# Tuning a Minibinder Against a DUF1064 Protein

The starting design is an 81-residue minibinder that rests two helices against its target, a DUF1064 domain-containing protein from Eubacteriales.

Starting binder: HSKKLKLYYKSFIEIVSIFYNRTKPGIKSQIKFIKDLKTGKIPGGSKESIEKAKKKLINKIIRIINRIIIHFLAQVIQLNQ

Target, possibly a single domain: LYFLQKAGDIKNLRTQVAFMLIPEQRETSHELYKAGPHKGEKKPGKLLERKCEYIADFVYLDKSGELVVEDAKGMHTKEYLIKRKLMLYMHKIRVVEV

Structure prediction before any mutation:
């Protein structure tokens, strides 16, 4: 009974969900492709930094329809602690540690 | 019939794998802590402190198992819609 009640509080459970924290960063480009399948399109600038993402263990909606982002509790690496802070700052989502 | 059962099994394995990989380092650390208390490598290894540490480890494992069950049941409910 307890487990079924708690499972009923979890809707649309997804696993290993990516949240963008900082998108990839490129130099500004004003050049256009002059030929090929992308002719007339703006050329991408030089890649400066790859994107930064947080991969959540579980994401679901609670009974109230509010988004819950869970991390399965383990050892807190320095990388995780930084990403947890960024999740709150960038997405206003407080990661729940289970 | 068997396709649904395979989906349940796949979901169970995925959920267990997530919890196992995420919690294994913390469980290993607690086991080492208990061992170090017993062997005297860390001071304060009274019988009471060692039993408290063991109870903490057992309760942590029980919590993990409970979370696995809850998440799996939530997924089974979702798959039966």
């Amino acid at each position: 009974l307890y487990f079924l009640q708690k499972a009923g509080d979890i809707k649309n459970l997804r696993t290993q969900v990516a949240f963008m924290l900082i998108p990839e960063q490129r130099e500004t480009s004003h050049e256009l492709y002059k030929a090929g399948p992308h002719k007339g399109e703006k050329k991408p600038g030089k890649l400066l930094e790859r994107k930064c993402e947080y991969i959540a263990d579980f994401v679901y909606l609670d009974k109230s329809g509010e988004l819950v982002v869970e991390d399965a509790k383990g050892m807190h690496t320095k990388e995780y602690l930084i990403k947890r802070k960024l999740m709150l700052y960038m997405h206003k989502i407080r990661v729940v540690e289970v | 019939h068997s396709k649904k059962l395979k989906l349940y099994y796949k979901s169970f394995i995925e959920i267990v794998s997530i919890f196992y990989n995420r919690t294994k380092p913390g469980i290993k650390s607690q086991i080492k802590f208990i061992k170090d208390l017993k062997t005297g490598k860390i001071p304060g290894g009274s019988k009471e402190s060692i039993e408290k540490a063991k109870k903490k480890l057992i309760n942590k494992i029980i919590r993990i198992i409970n979370r696995i069950i809850i998440h799996f049941l939530a997924q089974v409910i979702q798959l039966n819609q």

The binder's first helix lies across target strand residues Thr15, Gln16, Asp57 and Phe58. Its second meets a target helix at Phe3, Lys6 and Ala7, and a loop at Ile10, Asn12 and Leu13. All structures and binding effects here are computed predictions, not measurements.

Each candidate mutates the template, the best binder so far, and its mutations carry forward only if it improves on that template.

## 1. Asn66Lys

Q: Binder Asn66, in the second helix, rests against target Phe3. Where does Asn66Lys stand relative to the template?

A: Level with it in predicted binding. Lysine also meets Phe3, suggesting that this contact does not require an amide.

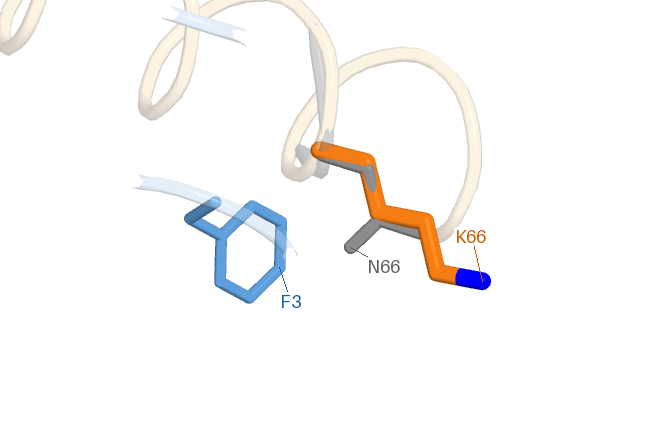
Asn66Lys near target Phe3, with the old side chain gray, the new one orange and the target blue. In every panel, a dashed line is a polar contact in that particular model; the text counts only contacts that most of the models share.

## 2. Lys35Arg

Q: Binder Lys35, in the first helix, has no stable target contact. Does Lys35Arg compromise binding?

A: No, predicted binding is intact. Arginine keeps the charge and likewise finds no lasting partner.

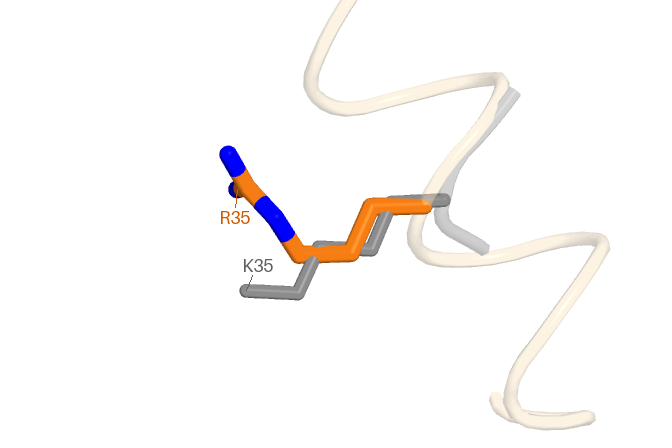
Lys35Arg, with no target residue near enough to show.

## 3. Ser29Phe

Q: Binder Ser29, in the first helix, makes no consistent contact. Is Ser29Phe expected to bind better or worse than the template?

A: About the same. Even the large ring gains no steady hold on the target.

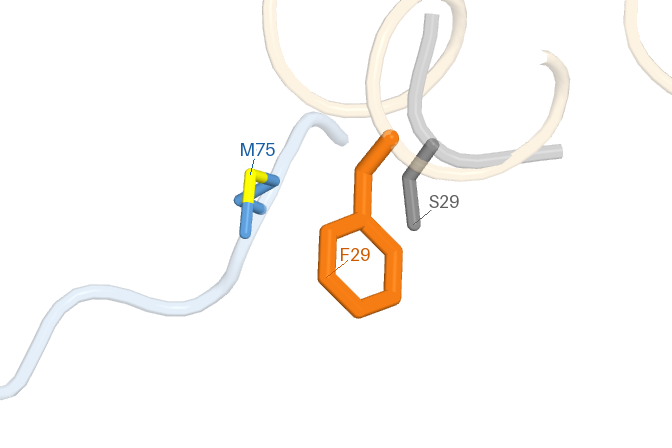
Ser29Phe near target Met75.

## 4. Glu14Asp

Q: Binder Glu14, in the first helix, touches and hydrogen-bonds to target Thr15. Does Glu14Asp weaken binding?

A: No, modelled binding looks unaffected. Aspartate, one carbon shorter, loses the contact, which therefore seems dispensable.

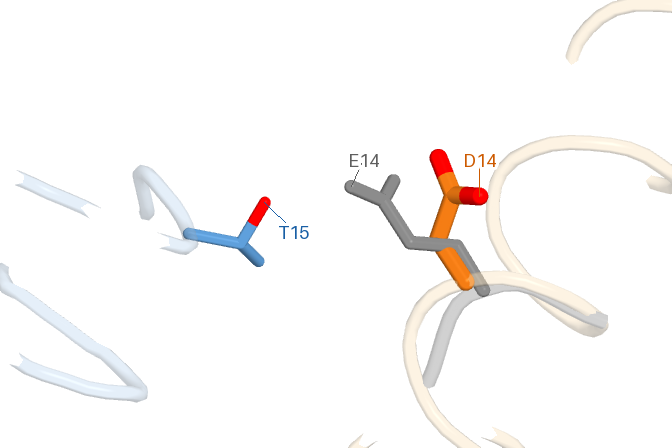
Glu14Asp beside target Thr15.

## 5. Arg22Ile

Q: Binder Arg22, in the first helix, lies against target Ala72 and forms a salt bridge with Asp57. Where does Arg22Ile stand against the template?

A: Far behind in predicted binding, with no reliable placement on the target. Short, uncharged isoleucine cannot form the salt bridge, so the binder probably loses an anchor.

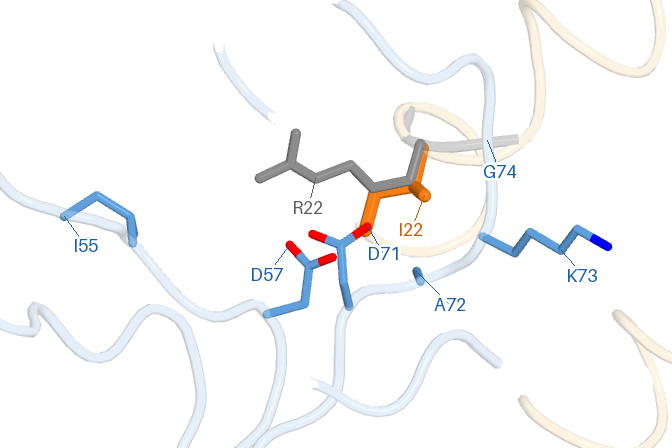
Arg22Ile laid onto the template's pose, near target Asp57, Asp71, Ala72 and Lys73.

## 6. Asn66Tyr and Gln75Arg

Q: In the binder's second helix, Asn66 touches target Phe3 and Gln75 touches target Leu13. Do Asn66Tyr and Gln75Arg compromise binding?

A: No, they strengthen predicted binding, and both enter the template. Tyr66 meets target Phe3 and Arg75 hydrogen-bonds to the target's Leu13 backbone, while binder Arg67 loses its salt bridge to target Glu70. Aromatic packing or the new bond may help, but their effects cannot be separated.

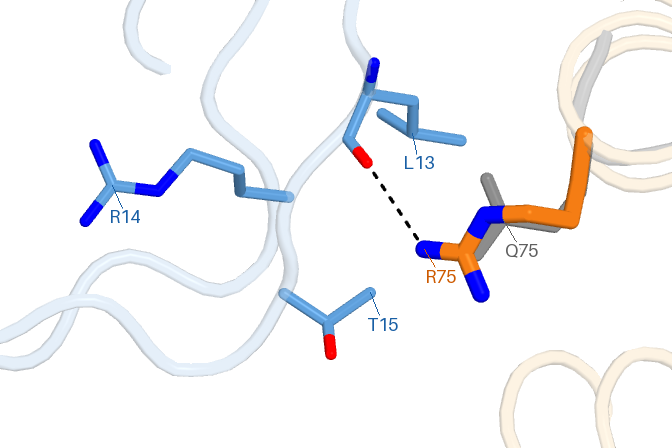
Gln75Arg near target Leu13, Arg14 and Thr15.

## 7. Tyr66Glu and His71Leu

Q: Binder Tyr66 touches target Phe3, while second-helix His71 meets target Leu13 and Phe58 and hydrogen-bonds to Glu70. Is binding better or worse with Tyr66Glu and His71Leu?

A: Neither; the prediction is about the same. Both positions keep their packing partners, though leucine cannot make the hydrogen bond. New contacts may compensate: binder Phe19 and Pro25 reach target Val98 and Met75, respectively, and binder Arg67 hydrogen-bonds to target Tyr60.

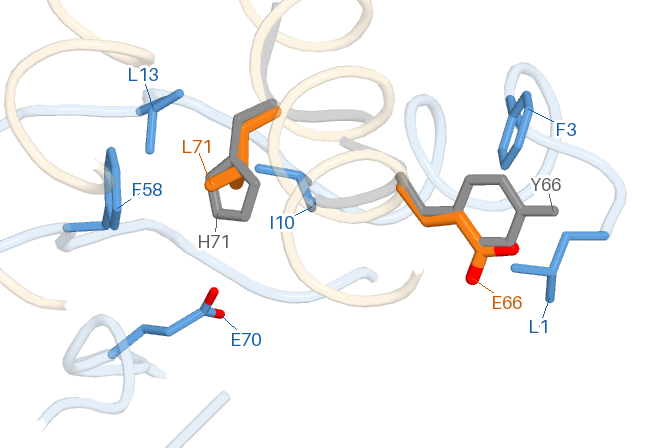
His71Leu and Tyr66Glu with target Phe3, Leu13, Phe58 and Glu70.

## 8. Arg22Tyr and Leu73Gln

Q: Binder Arg22 now pairs with target Asp57 and Asp71, near the like-charged Lys73. Binder Leu73, in the second helix, touches target Phe3. Do Arg22Tyr and Leu73Gln weaken binding?

A: Yes, predicted binding falls sharply, and no dependable bound arrangement emerges. Losing the positive charge is a likely cause, as with Arg22Ile, though polar glutamine may also suit Phe3 poorly.

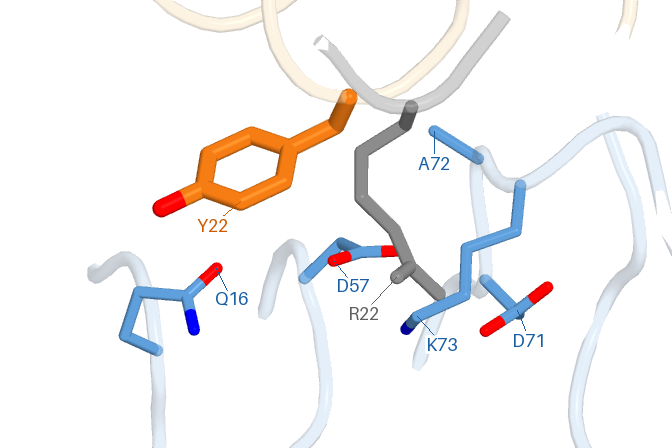
Arg22Tyr with target Asp57, Asp71, Ala72 and Lys73.

## 9. Ser29Phe

Q: In the present template, binder Ser29 grazes target Met75. Where does Ser29Phe stand this time?

A: Level with the template in modelled binding. The ring now settles against Met75, but this hydrophobic loop contact apparently adds little.

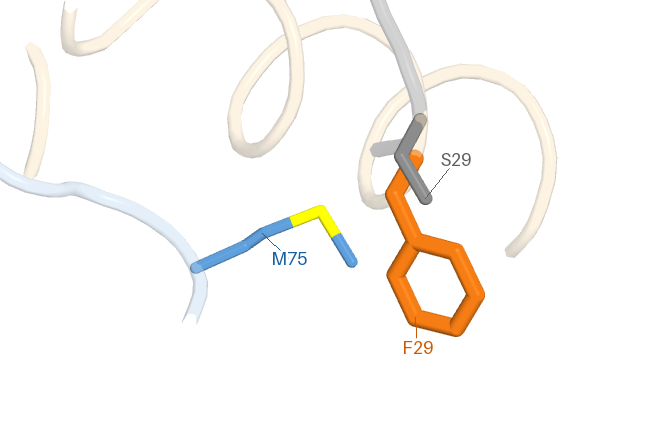
Ser29Phe beside target Met75.

## 10. Arg22Lys

Q: Binder Arg22 bridges target Asp57 and Asp71 and touches Ala72. Does Arg22Lys compromise binding?

A: It doesn't; predicted binding improves, and Lys22 joins the template. It keeps those contacts, and its backbone hydrogen-bonds to that of target Gly74, while binder Arg75 loses its bond to target Leu13. Lysine's smaller charged group may fit better between the aspartates, though the contacts do not settle the cause.

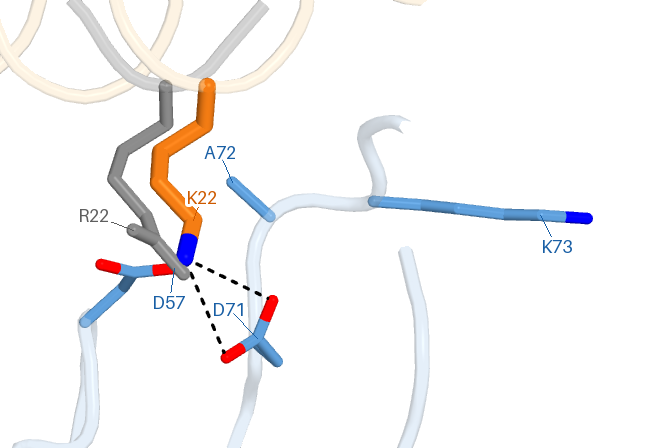
Arg22Lys among target Asp57, Asp71, Ala72 and Lys73.

## 11. Lys22Arg, Pro25Asp and Gln30Leu

Q: In the binder's first helix, Lys22 bridges both target aspartates, Pro25 touches target Met75, and Gln30 has no stable contact. Is binding better or worse with Lys22Arg, Pro25Asp and Gln30Leu?

A: Worse; predicted binding drops. Arg22 keeps lysine's contacts, including the bond to target Gly74, Asp25 only brushes target Met75, and Leu30 finds no partner. Both the return to arginine and the reduced nonpolar packing could contribute.

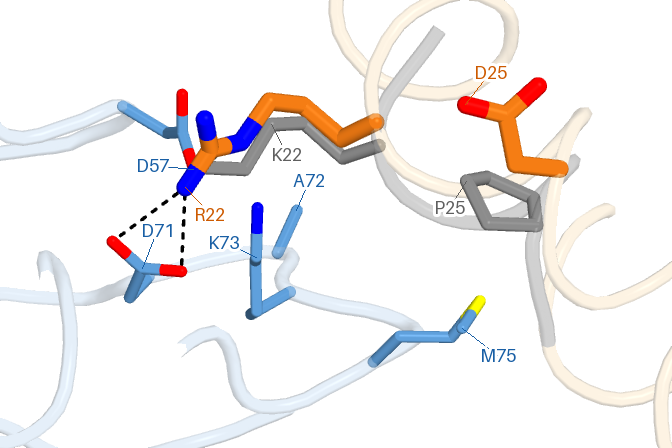
Lys22Arg and Pro25Asp with target Asp57, Asp71 and Met75.

## 12. Arg67Asn, Ile70Gln and Leu73Phe

Q: In the binder's second helix, Arg67 meets target Val98, Ile70 meets target Phe3 and Lys6, and Leu73 also meets Phe3. Do Arg67Asn, Ile70Gln and Leu73Phe weaken binding?

A: No, computed binding looks unaffected. Asn67 scarcely reaches Val98, Gln70 shifts to target Ile10, and Phe73 covers target Phe3 and Leu4. Binder Phe19 also picks up Val98, so gains may offset losses.

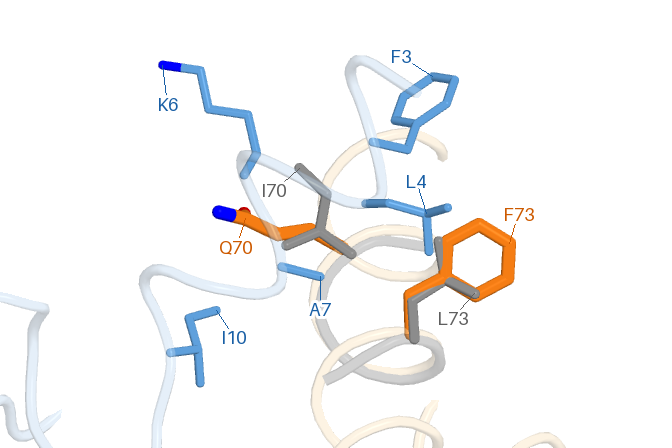
Ile70Gln and Leu73Phe with target Phe3, Leu4, Lys6 and Ile10.

## 13. Ile18Val and Ala74Ile

Q: Binder Ile18, in the first helix, lies on target Thr15, Gln16, Asp57 and Phe58. Binder Ala74, in the second, meets target Ala7 and Ile10. Where do Ile18Val and Ala74Ile leave this candidate?

A: Far behind the template in predicted binding. Val18 loses target Thr15, while Ile74 adds target Leu13. Binder Ile70 leaves target Phe3, and binder Gln78 gains packing against Leu13 but loses its hydrogen bond to the target's Asn12 backbone. Valine may underfill its site, or the bulkier Ile74 may wedge the second helix away; neither mutation is tested alone.

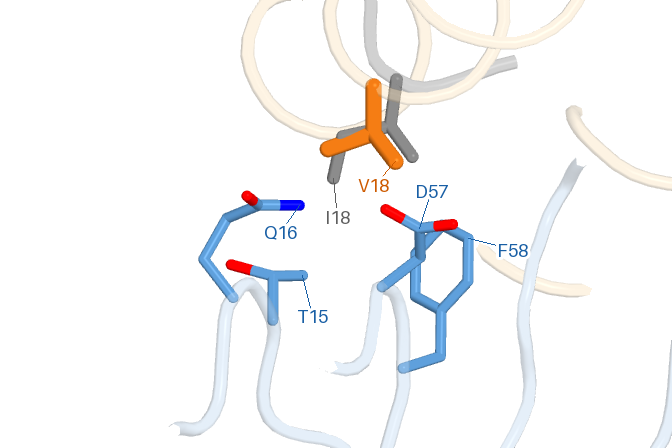
Ile18Val over target Thr15, Gln16, Asp57 and Phe58.

## 14. Lys22Arg and Tyr66Asn

Q: Binder Lys22 bridges the target aspartates, and binder Tyr66 now touches target Tyr2 and Phe3, hydrogen-bonding to Tyr2. Do Lys22Arg and Tyr66Asn compromise binding?

A: Yes, predicted binding suffers. Arg22 keeps both bridges but lies near the positive target Lys73, and Asn66 retains only Phe3. Binder Arg67 trades target Val98 for a salt bridge with target Glu70. The drop fits a preference for lysine at 22, though losing Tyr2 may contribute.

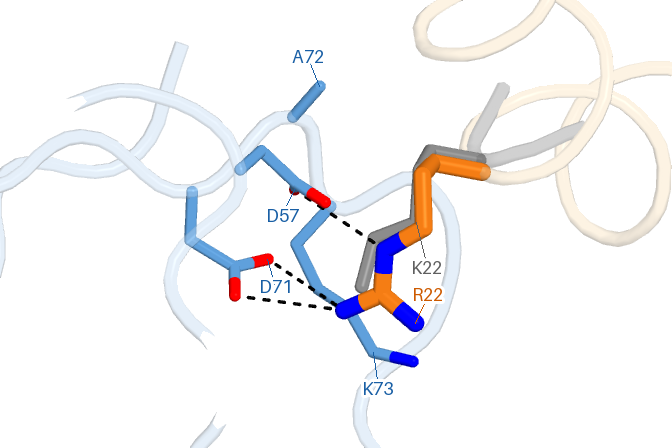
Lys22Arg among target Asp57, Asp71, Ala72 and Lys73.

## 15. Tyr66Lys, Arg67Leu and Ile77Lys

Q: Along the binder's second helix, Tyr66 meets target Tyr2 and Phe3, Arg67 meets target Val98, and Ile77 meets target Ala7. Is binding better or worse with Tyr66Lys, Arg67Leu and Ile77Lys?

A: Better; predicted binding improves, and all three enter the template. Lys66 keeps only Phe3, Leu67 rests on Val98, and Lys77 just skims target Gly8. Leucine may suit nonpolar Val98 better than arginine does, but the contacts do not clearly explain the gain, and no single mutation can be credited.

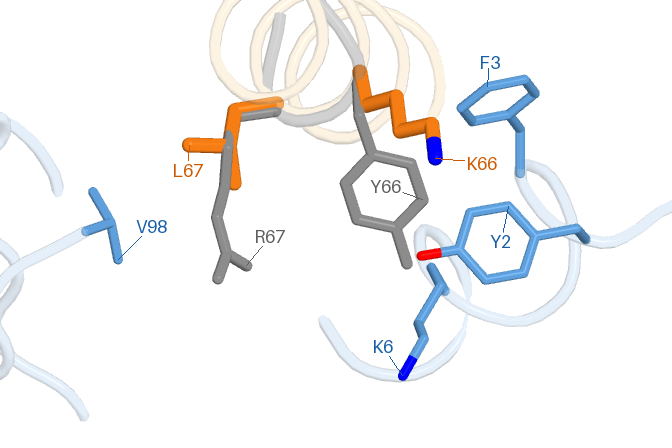
Tyr66Lys and Arg67Leu with target Tyr2, Phe3, Lys6 and Val98.

## 16. Lys66Glu, Ile70Lys and Arg75Ala

Q: Binder Lys66 and Ile70 share target Phe3, Ile70 also meets target Lys6, and binder Arg75 grazes target Leu13 and Thr15. Do Lys66Glu, Ile70Lys and Arg75Ala weaken binding?

A: Yes, they are predicted to. Glu66 keeps Phe3, Lys70 leaves it to lie against target Lys6 and Ile10, and Ala75 brushes Leu13. Binder His71 and Leu73 gain target Ile10 and Leu4, respectively, while binder Ala74 loses target Ala7. Since Gln70 also left Phe3 without a net cost, placing a positive charge beside Lys6 may matter more, although the other mutations could share the blame.

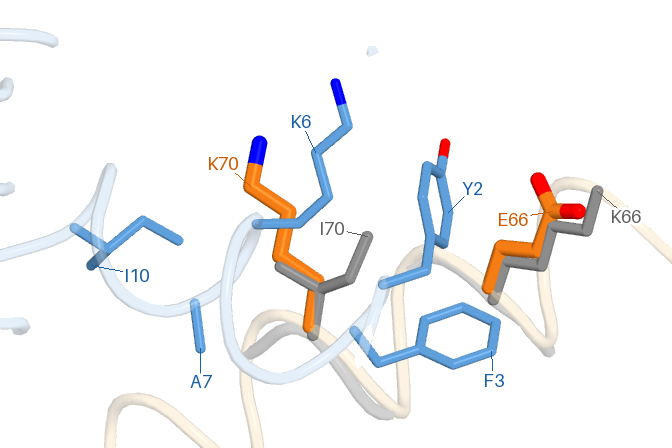
Ile70Lys and Lys66Glu with target Phe3, Lys6, Ala7 and Ile10.

## 17. Lys22Leu

Q: Binder Lys22 touches target Ala72 and bridges Asp57 and Asp71, close to Lys73. Where does Lys22Leu stand relative to the template?

A: Far behind in predicted binding. Leucine touches target Asp57, Ala72 and Lys73 but forms no salt bridges. Binder Ile15 and Ile18 also lose target Phe58 and Asp57, respectively. Packing apparently cannot replace charge pairing here.

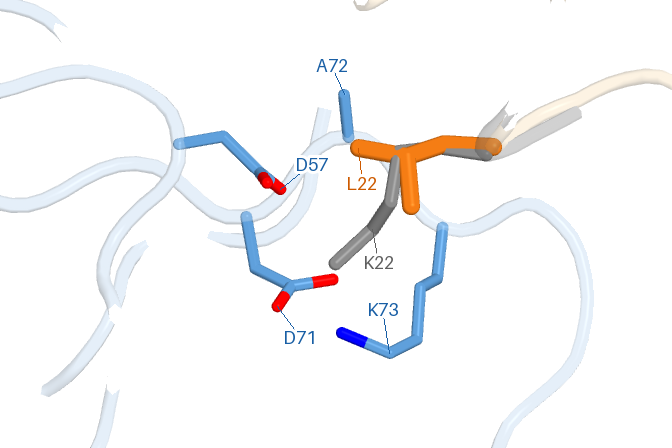
Lys22Leu among target Asp57, Asp71, Ala72 and Lys73.

## The resulting design and what the target favors

Candidate 15 is the best overall and is predicted to bind far better than the start. It carries Arg22Lys, Asn66Lys, Arg67Leu, Gln75Arg and Ile77Lys.

Final binder: HSKKLKLYYKSFIEIVSIFYNKTKPGIKSQIKFIKDLKTGKIPGGSKESIEKAKKKLINKIIRIIKLIIIHFLARVKQLNQ

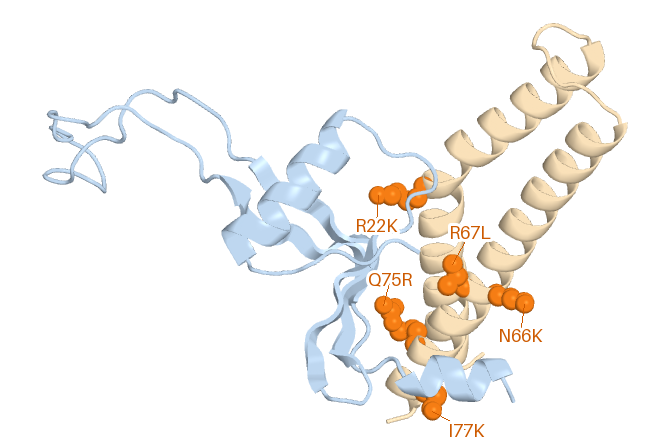
The final complex, with the target pale blue, the binder pale orange and side chains that differ from the start as orange spheres.

The predictions most clearly favor a positive side chain at binder position 22, paired with target Asp57 and Asp71. Lysine does better than arginine, and every candidate with an uncharged residue there fares far worse.

Much of the remaining interface is nonpolar. Binder Ile15, Ile18 and Phe19 cover target Phe58, helped by binder His71. Binder Ile69, Ile70 and Leu73 gather around target Phe3, and the small binder Ala74 fits against target Ala7 and Ile10. Binder Gln78 adds hydrogen bonds to the target backbone at Asn12 and Leu13. The binder's Lys66, Leu67 and Lys77 are favored as a group, and Arg75 only as part of a pair.

Binder positions 14, 29, 35 and 66 tolerate the single mutations tried, and an extra contact need not improve predicted binding. Beyond preserving the charge at 22, the predictions favor avoiding a smaller residue at 18 combined with a bulkier one at 74. More tentatively, because each comes with other mutations, they disfavor aspartate at 25 and lysine at 70.